Side-chain changes in a nanobody against a RelE/ParE family toxin

The surface covered by this nanobody was a largely helical face of a type II toxin-antitoxin system RelE/ParE family toxin from Gammaproteobacteria. On it, acidic side chains bordered a hydrophobic stretch of methionine, isoleucine, leucine and proline. All structures described here were computed, as were the effects on binding, and none was tested by experiment.

Target sequence: MMRVIYLESYQLSMELVIEHNASRHPENLPGHIDKLSEIQAAFETQVTENPKSCPVNYDLERYFGLQFREYHKDGYRILYRVDDSKAVIVTFIFMSQFQKTSRLLEQFVFRR

Starting nanobody, numbered sequentially along its chain: QWQLVESGGGLVQAGGSLRLSCTASGFTSNIFGMAWYRQTAGNEREWVAFIGRRSGPYYAKSVKGRFTISRDNAKNTVYLQMNSLKPEDTAVYYCATAEFRQGGLRNFEYWGQGTPVTVSS

Predicted complex (target, then binder):
Amino acid sequence: MMRVIYLESYQLSMELVIEHNASRHPENLPGHIDKLSEIQAAFETQVTENPKSCPVNYDLERYFGLQFREYHKDGYRILYRVDDSKAVIVTFIFMSQFQKTSRLLEQFVFRR
Amino acid sequence: QWQLVESGGGLVQAGGSLRLSCTASGFTSNIFGMAWYRQTAGNEREWVAFIGRRSGPYYAKSVKGRFTISRDNAKNTVYLQMNSLKPEDTAVYYCATAEFRQGGLRNFEYWGQGTPVTVSS
């Protein structure tokens, strides 16, 4: 029913995560990509079944005026929004749990 | 539709050099990066080198300092310059890429046919 859309910002942010890991653990590159693919698949399953099950990040809502939700798994986070009118889930950022979400939004989504 | 084509393999004496090429066609601009792997008979494929869109190059320990990966984006081609070759480098060399489809990540699923390299002592 709900369709998942991955924005360019999601792709760019995931590439940064992959490349950072490759710079430190190059021999683990295929395994790392497999892990991220598994996390993405788990995310799709959860949010297509329960689009609003993940917590809202209300600090981002105050700062940007948009309701963002965060999926968390295995030390990674996925930032998304639910668009009920179009029955879609719009996926904005893929990040490690230590990255600053607002900085990534400014860099890849809002280009400030 | 998509295609990865390796070339440049052959027979060379130990201490010699070869330059491998991998040309991609039919892919969208969402190709993340390119990797070289190699495989000997009866063994799993071994990662050799990787070059990303904005990062790299990165090398396996066994080839660092001897092999150089580079890319020509205008030709959608990645090169592997192999110097100071050893008999242990004998393998079939494959290039591989990962792609974002519809914005979602796909594994290293796209492989070329391979190009054989034999290093004689």

In the starting model, the binder's Phe32 in CDR1 lay across target Glu15, Ile18 and Glu19. From CDR2, Arg53 formed a salt bridge with target Glu15, Ser55 hydrogen-bonded to target Glu19, and Tyr58 covered target Ala22, Ser23 and Pro26. Framework residues Tyr37, Trp47 and Phe50 met the target between Pro26 and Pro30, while CDR3 reached from target Gln11 and Met14 across to Ile33 and Gln40. Each step was compared with the parent, meaning the best design up to that point.

In the computational screen, the first step, p.Arg53Tyr/p.Leu105Ile, was predicted to weaken binding. Binder Arg53 had paired with target Glu15, and binder Leu105 had rested on target Met14 while making a backbone hydrogen bond to target Gln40. The variant could not be placed reliably on the toxin. Tyrosine lacks the charge and isoleucine branches closer to the backbone, so either could have been responsible.

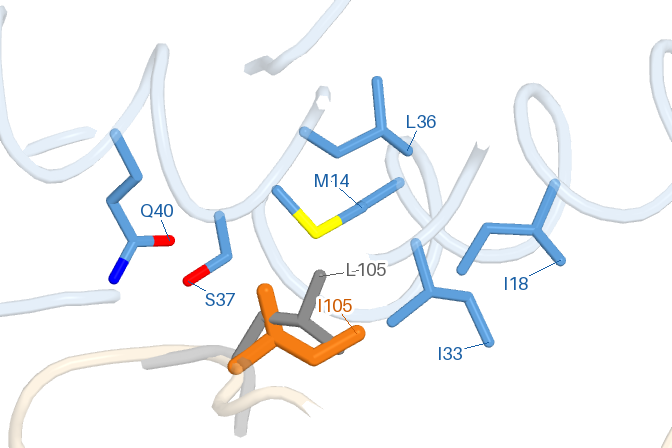
The p.Leu105Ile change near target Met14, Leu36 and Gln40, with the old side chain in gray, the new one in orange and target residues in blue. These views use one predicted model apiece and draw its polar contacts as dashes; the text goes by what most predictions agree on, which may be fewer bonds.

The pair p.Phe32Tyr/p.Tyr58Leu left the nanobody a weaker binder by prediction. In the parent, Phe32 sat on target Glu15, Ile18 and Glu19, and Tyr58 on target Ala22, Ser23 and Pro26. One ring gained a hydroxyl and the other was removed, but no trustworthy complex emerged to show the consequences, and the two effects could not be separated.

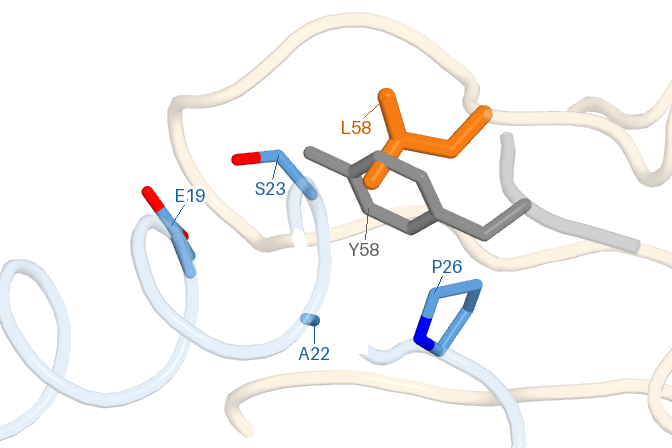
The p.Tyr58Leu change beside target Glu19, Ala22, Ser23 and Pro26.

With p.Gly52Pro, recognition of the target was expected to continue about unaltered. Binder Gly52 had made no stable contact, and the proline only grazed target Glu19. CDR2 apparently accepted a more restricted backbone here without profiting from it, and the parent was kept.

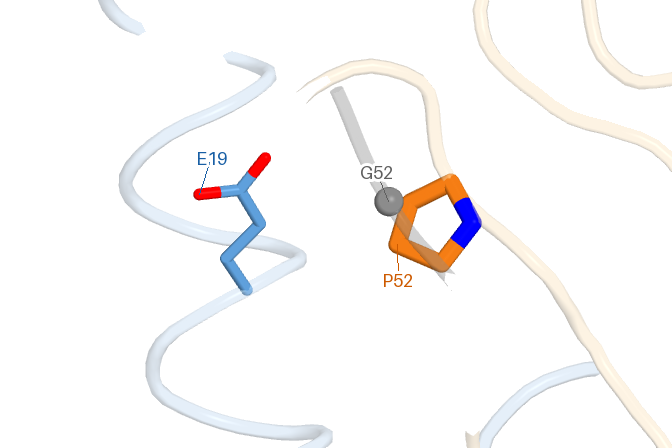
The p.Gly52Pro change near target Glu19.

The screen predicted that p.Gly103Lys would weaken binding. This CDR3 glycine had lain just within reach of target Tyr6, Tyr10 and Gln11, and with lysine the binding geometry became uncertain. Such light contacts hardly explained the loss. Perhaps there was no room for a long side chain, or the loop needed a conformation that glycine adopts more easily.

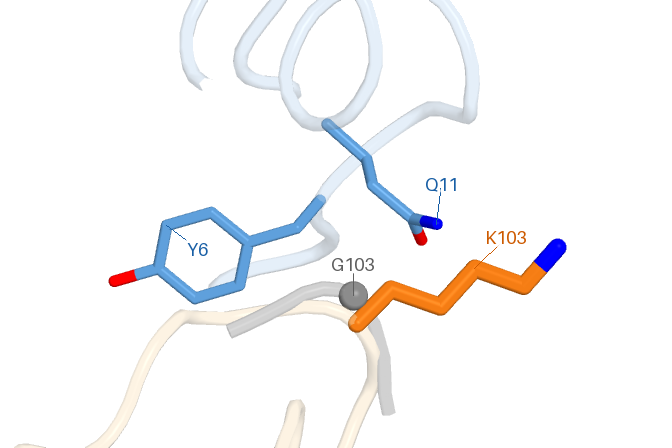
The p.Gly103Lys change near target Tyr6 and Gln11.

Making p.Phe32Lys/p.Phe50Met gave a weaker predicted binder. It removed both the CDR1 ring that covered target Ile18 and its flanking glutamates and the framework ring that leaned on target Leu29. Flexible chains replaced flat, rigid surfaces, and the modelling settled on no convincing arrangement. This step alone could not apportion the blame.

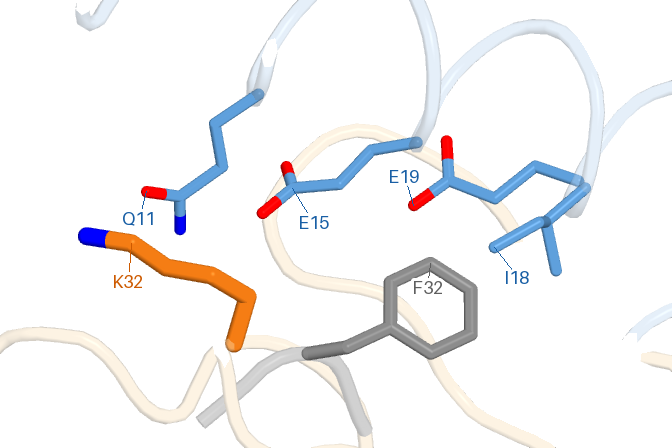
The p.Phe32Lys change among target Gln11, Glu15, Ile18 and Glu19.

Under p.Phe100Val/p.Asn107Gly, computed recognition stayed much as it was. Binder Phe100 had spanned target Gln11, Met14 and Glu15, whereas valine reached only Gln11. Binder Asn107 had hydrogen-bonded to target Asp34 and Ser37, whereas glycine merely brushed target Ile33. Either those lost contacts were worth little or the changes offset each other. The pair was not carried forward.

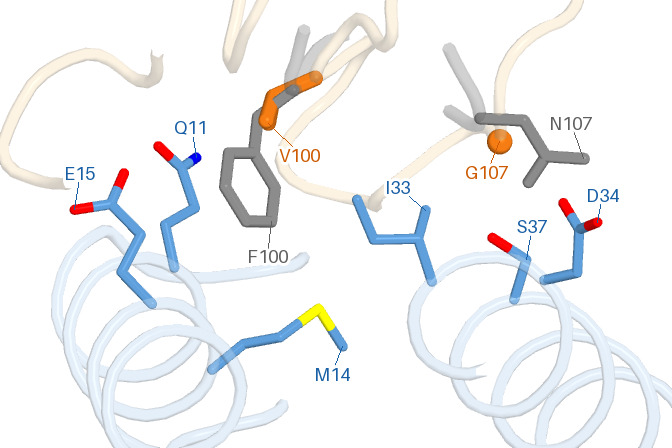
The p.Phe100Val/p.Asn107Gly changes with target Gln11, Met14, Glu15, Ile33, Asp34 and Ser37.

In the screen, p.Ser55Ala/p.Phe108Met was predicted to leave binding essentially unchanged. Binder Ala55 stayed against target Glu19, and a backbone hydrogen bond stood in for the one serine had made. Binder Met108 kept the phenylalanine's contact with target Ile33 and extended to Leu29 and Pro30, while binder Leu105 picked up target Leu36. The wider contact brought no evident advantage, so the parent stood.

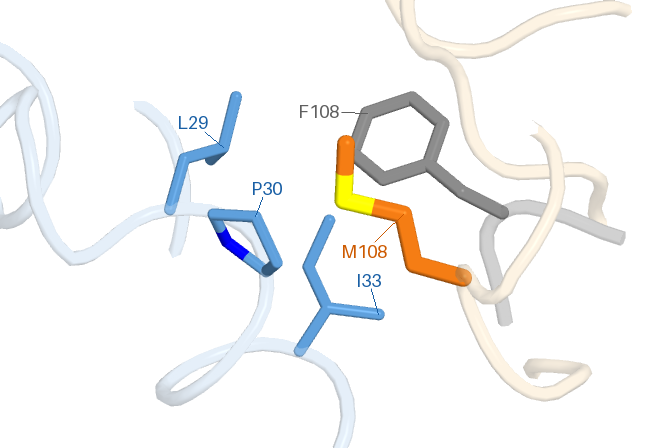
The p.Phe108Met change against target Leu29, Pro30 and Ile33.

On its own, p.Phe32Lys left the nanobody a weaker binder in the calculation. A lysine might seem a natural partner for target Glu15 and Glu19, but the variant yielded no dependable complex. The parent's ring had also covered target Ile18, and glutamates offer nonpolar stems as well as charged tips. The likely reading was that this site valued hydrophobic cover above a complementary charge.

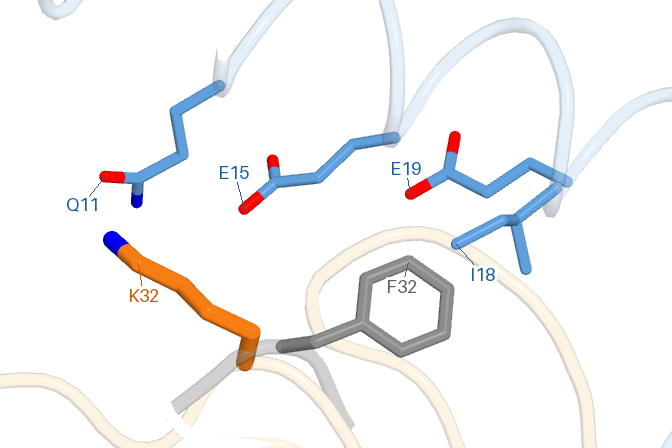
The p.Phe32Lys change facing target Glu15, Ile18 and Glu19.

After p.Tyr58Ile, recognition was predicted to hold at about the parent's level. The binder's isoleucine retained target Ala22 and Pro26 and let go of Ser23. An aromatic ring therefore seemed dispensable for covering this small nonpolar patch, though the change was not adopted.

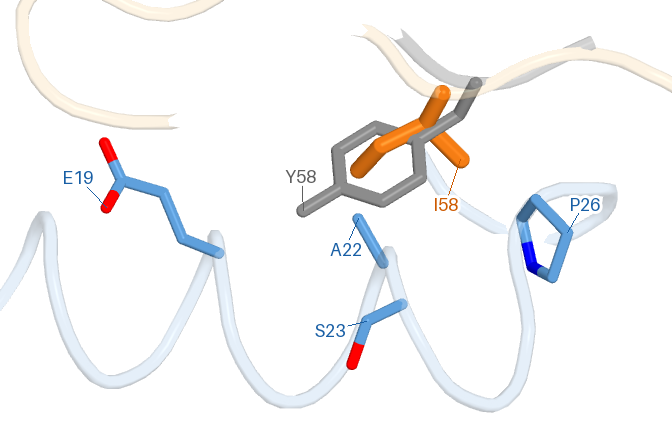
The p.Tyr58Ile change beside target Ala22, Ser23 and Pro26.

Computationally, p.Phe50Pro weakened binding. Binder Phe50 had pressed against target Leu29, and the proline variant found no well-defined position on the toxin. Proline lacks the amide hydrogen that a framework strand normally uses for pairing, so it may have disturbed the nanobody's own sheet besides removing the ring.

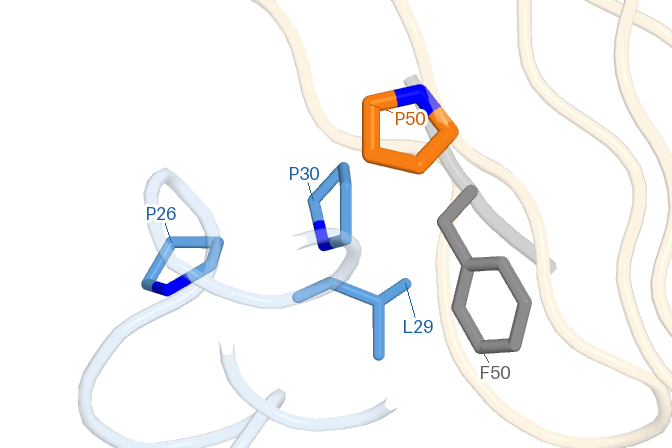
The p.Phe50Pro change near target Pro26, Leu29 and Pro30.

Taken alone, p.Asn107Gly made the nanobody a stronger predicted binder, and this variant became the parent. The asparagine's hydrogen bonds to target Asp34 and Ser37 gave way to glancing contact with target Ile33 and Ser37, and binder Leu105 now reached target Leu36. Removing the side chain plausibly let CDR3 settle more closely against the helix. Since the same glycine had brought no gain alongside p.Phe100Val, shrinking binder Phe100 had probably carried a cost.

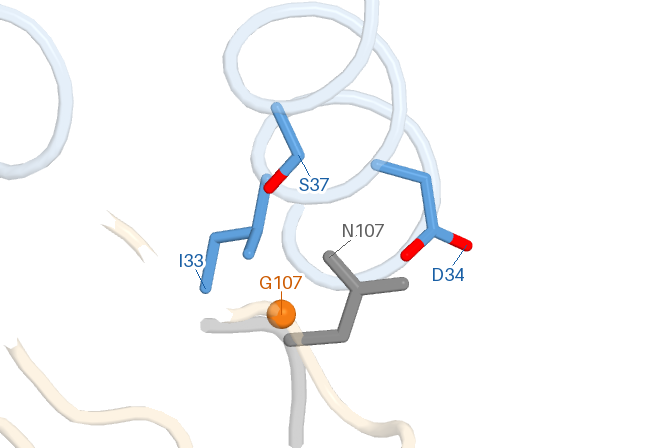
The p.Asn107Gly change opposite target Ile33, Asp34 and Ser37.

With p.Arg54Lys/p.Leu105Val, recognition was expected to deteriorate. In the new parent, Arg54 formed salt bridges with target Glu15 and Glu19, but lysine only skimmed Glu19. Binder Val105 preserved the leucine's contacts with target Met14 and Ser37 and the backbone hydrogen bond to Gln40, yet it leaned on Gln40 and no longer reached Leu36. Either the lost charge pairing or the shorter hydrophobic reach could have accounted for the decline.

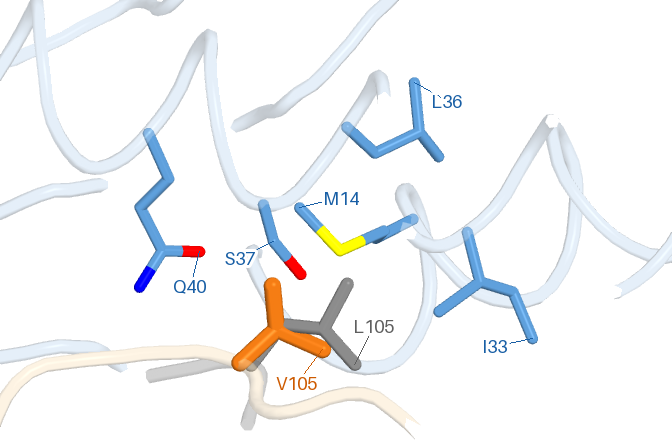
The p.Leu105Val change among target Met14, Leu36, Ser37 and Gln40.

The screen predicted about the same binding for p.Asn30His/p.Phe108Trp. Binder His30 lay against target Gln11 and hydrogen-bonded to it, where asparagine had scarcely made contact. Binder Trp108 kept target Ile33 and added Pro30 and a backbone hydrogen bond to Asp34. Elsewhere, binder Leu105 gained target Ile33, but binder Trp47 lost target Pro30, suggesting that some contact had simply been redistributed. Neither change was retained.

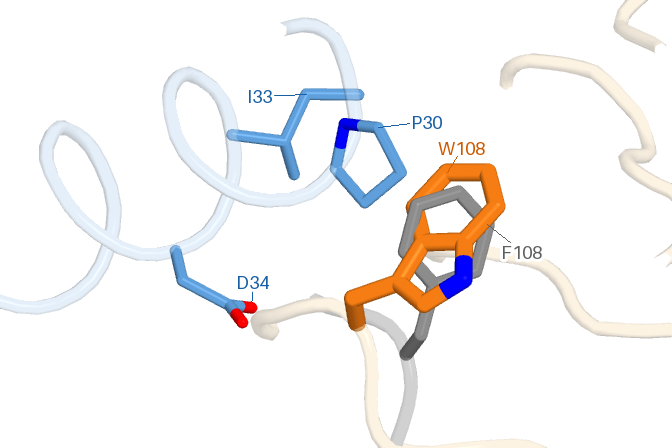
The p.Phe108Trp change against target Pro30, Ile33 and Asp34.

The change p.Phe50Ile left an about equally good binder in the model, and the parent remained. Isoleucine met target Leu29 as phenylalanine had. Set beside the proline result, this suggested that the position could do without a ring, given a bulky hydrophobic residue comfortable in a strand.

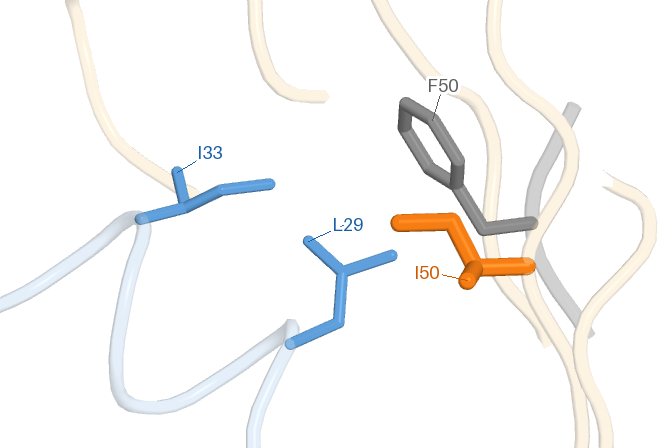
The p.Phe50Ile change beside target Leu29 and Ile33.

Once p.Arg54Lys/p.Ser55Ile was made, recognition was predicted to improve, and both changes passed into the parent. Binder Lys54 kept the salt bridge to target Glu15 but not the one to Glu19, while binder Ile55 lay against Glu19 as serine had. Isoleucine may have covered the glutamate's stem more fully. Lysine had now appeared in both a losing and a winning pair, which hinted that its partner mattered, although neither change was tested alone.

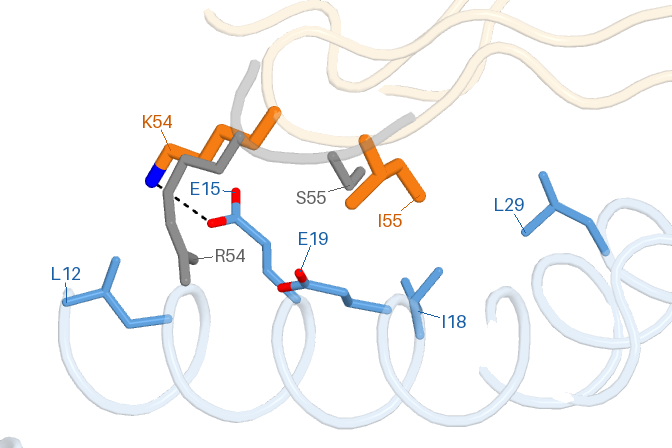
The p.Arg54Lys/p.Ser55Ile changes with target Leu12, Glu15, Ile18 and Glu19.

In the screen, p.Asn30Ile/p.Tyr58His was predicted to strengthen binding, and it too was carried forward. Binder residue 30 remained at the fringe of target Gln11. In this parent Tyr58 had covered target Ala22, Pro26 and Leu29; histidine exchanged Pro26 for Ser23 and added a hydrogen bond to target Glu19. Nearby, binder Arg53 and Ile55 settled onto target Glu15, and binder Lys54 traded its salt bridge for contact with target Leu12. The pattern suggested a better-seated CDR2, but a contribution from Ile30 could not be excluded.

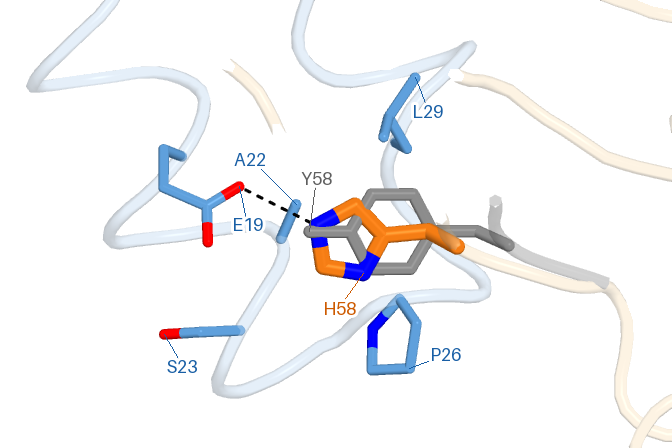
The p.Tyr58His change among target Glu19, Ala22, Ser23, Pro26 and Leu29.

Introducing p.Gly107Val left the nanobody a far weaker predicted binder. Valine bore directly on target Ile33, which glycine had only brushed. Binder Arg106 gained a salt bridge to target Glu44 and binder His58 reached target Pro26, but binder Trp47, Arg53 and Lys54 lost their packing against target Pro26, Glu15 and Leu12, respectively. A branched side chain here probably acted as a wedge that shifted the whole interface, consistent with glycine also having outperformed asparagine.

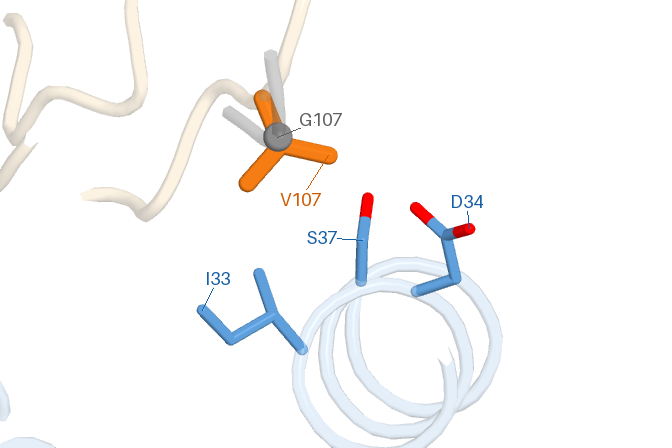
The p.Gly107Val change opposite target Ile33, Asp34 and Ser37.

The best design overall carried p.Asn30Ile/p.Arg54Lys/p.Ser55Ile/p.Tyr58His/p.Asn107Gly. It was predicted to bind far better than the starting nanobody, and its interface was modelled with confidence.

Final sequence: QWQLVESGGGLVQAGGSLRLSCTASGFTSIIFGMAWYRQTAGNEREWVAFIGRKIGPHYAKSVKGRFTISRDNAKNTVYLQMNSLKPEDTAVYYCATAEFRQGGLRGFEYWGQGTPVTVSS

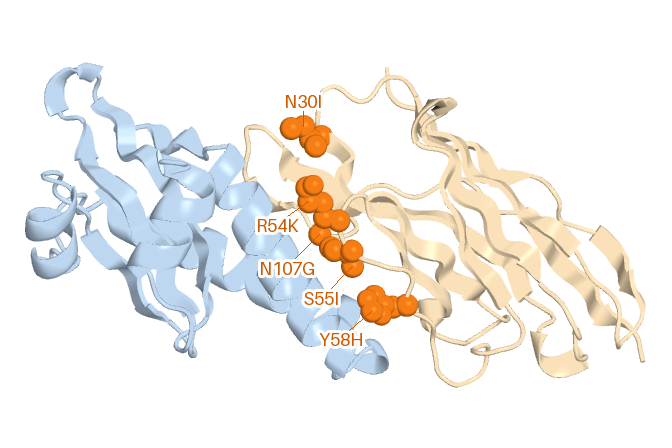
The whole final complex, with the target in pale blue, the binder in pale orange and the side chains that differ from the start as orange spheres.

Taken together, the predictions favored a binder that laid hydrophobic side chains closely along the toxin's helices. Binder Phe32 covered target Glu15 and Ile18, binder Phe100 covered target Gln11, Met14 and Glu15, and binder Leu105 sat among target Met14, Ile33, Leu36 and Ser37 with a backbone hydrogen bond to Gln40. Binder Trp47, Phe50 and Phe108 shared the patch formed by target Pro26, Leu29, Pro30 and Ile33. That patch was more forgiving, accepting isoleucine at binder position 50 and, within paired changes, methionine or tryptophan at 108. Around target Glu15 and Glu19, the favored CDR2 combined a salt bridge from Arg53, packing from Lys54 and Ile55, and hydrogen bonds from His58 and the Gly56 backbone.

The models also favored leaving space in CDR3, with glycine at binder positions 103 and 107. They argued against lysine at 32 or 103, proline at 50 and especially valine at 107, and, less certainly because the changes came in pairs, against replacing binder Arg53 or Leu105. On this surface, close fit appeared to count for more than additional hydrogen bonds or salt bridges.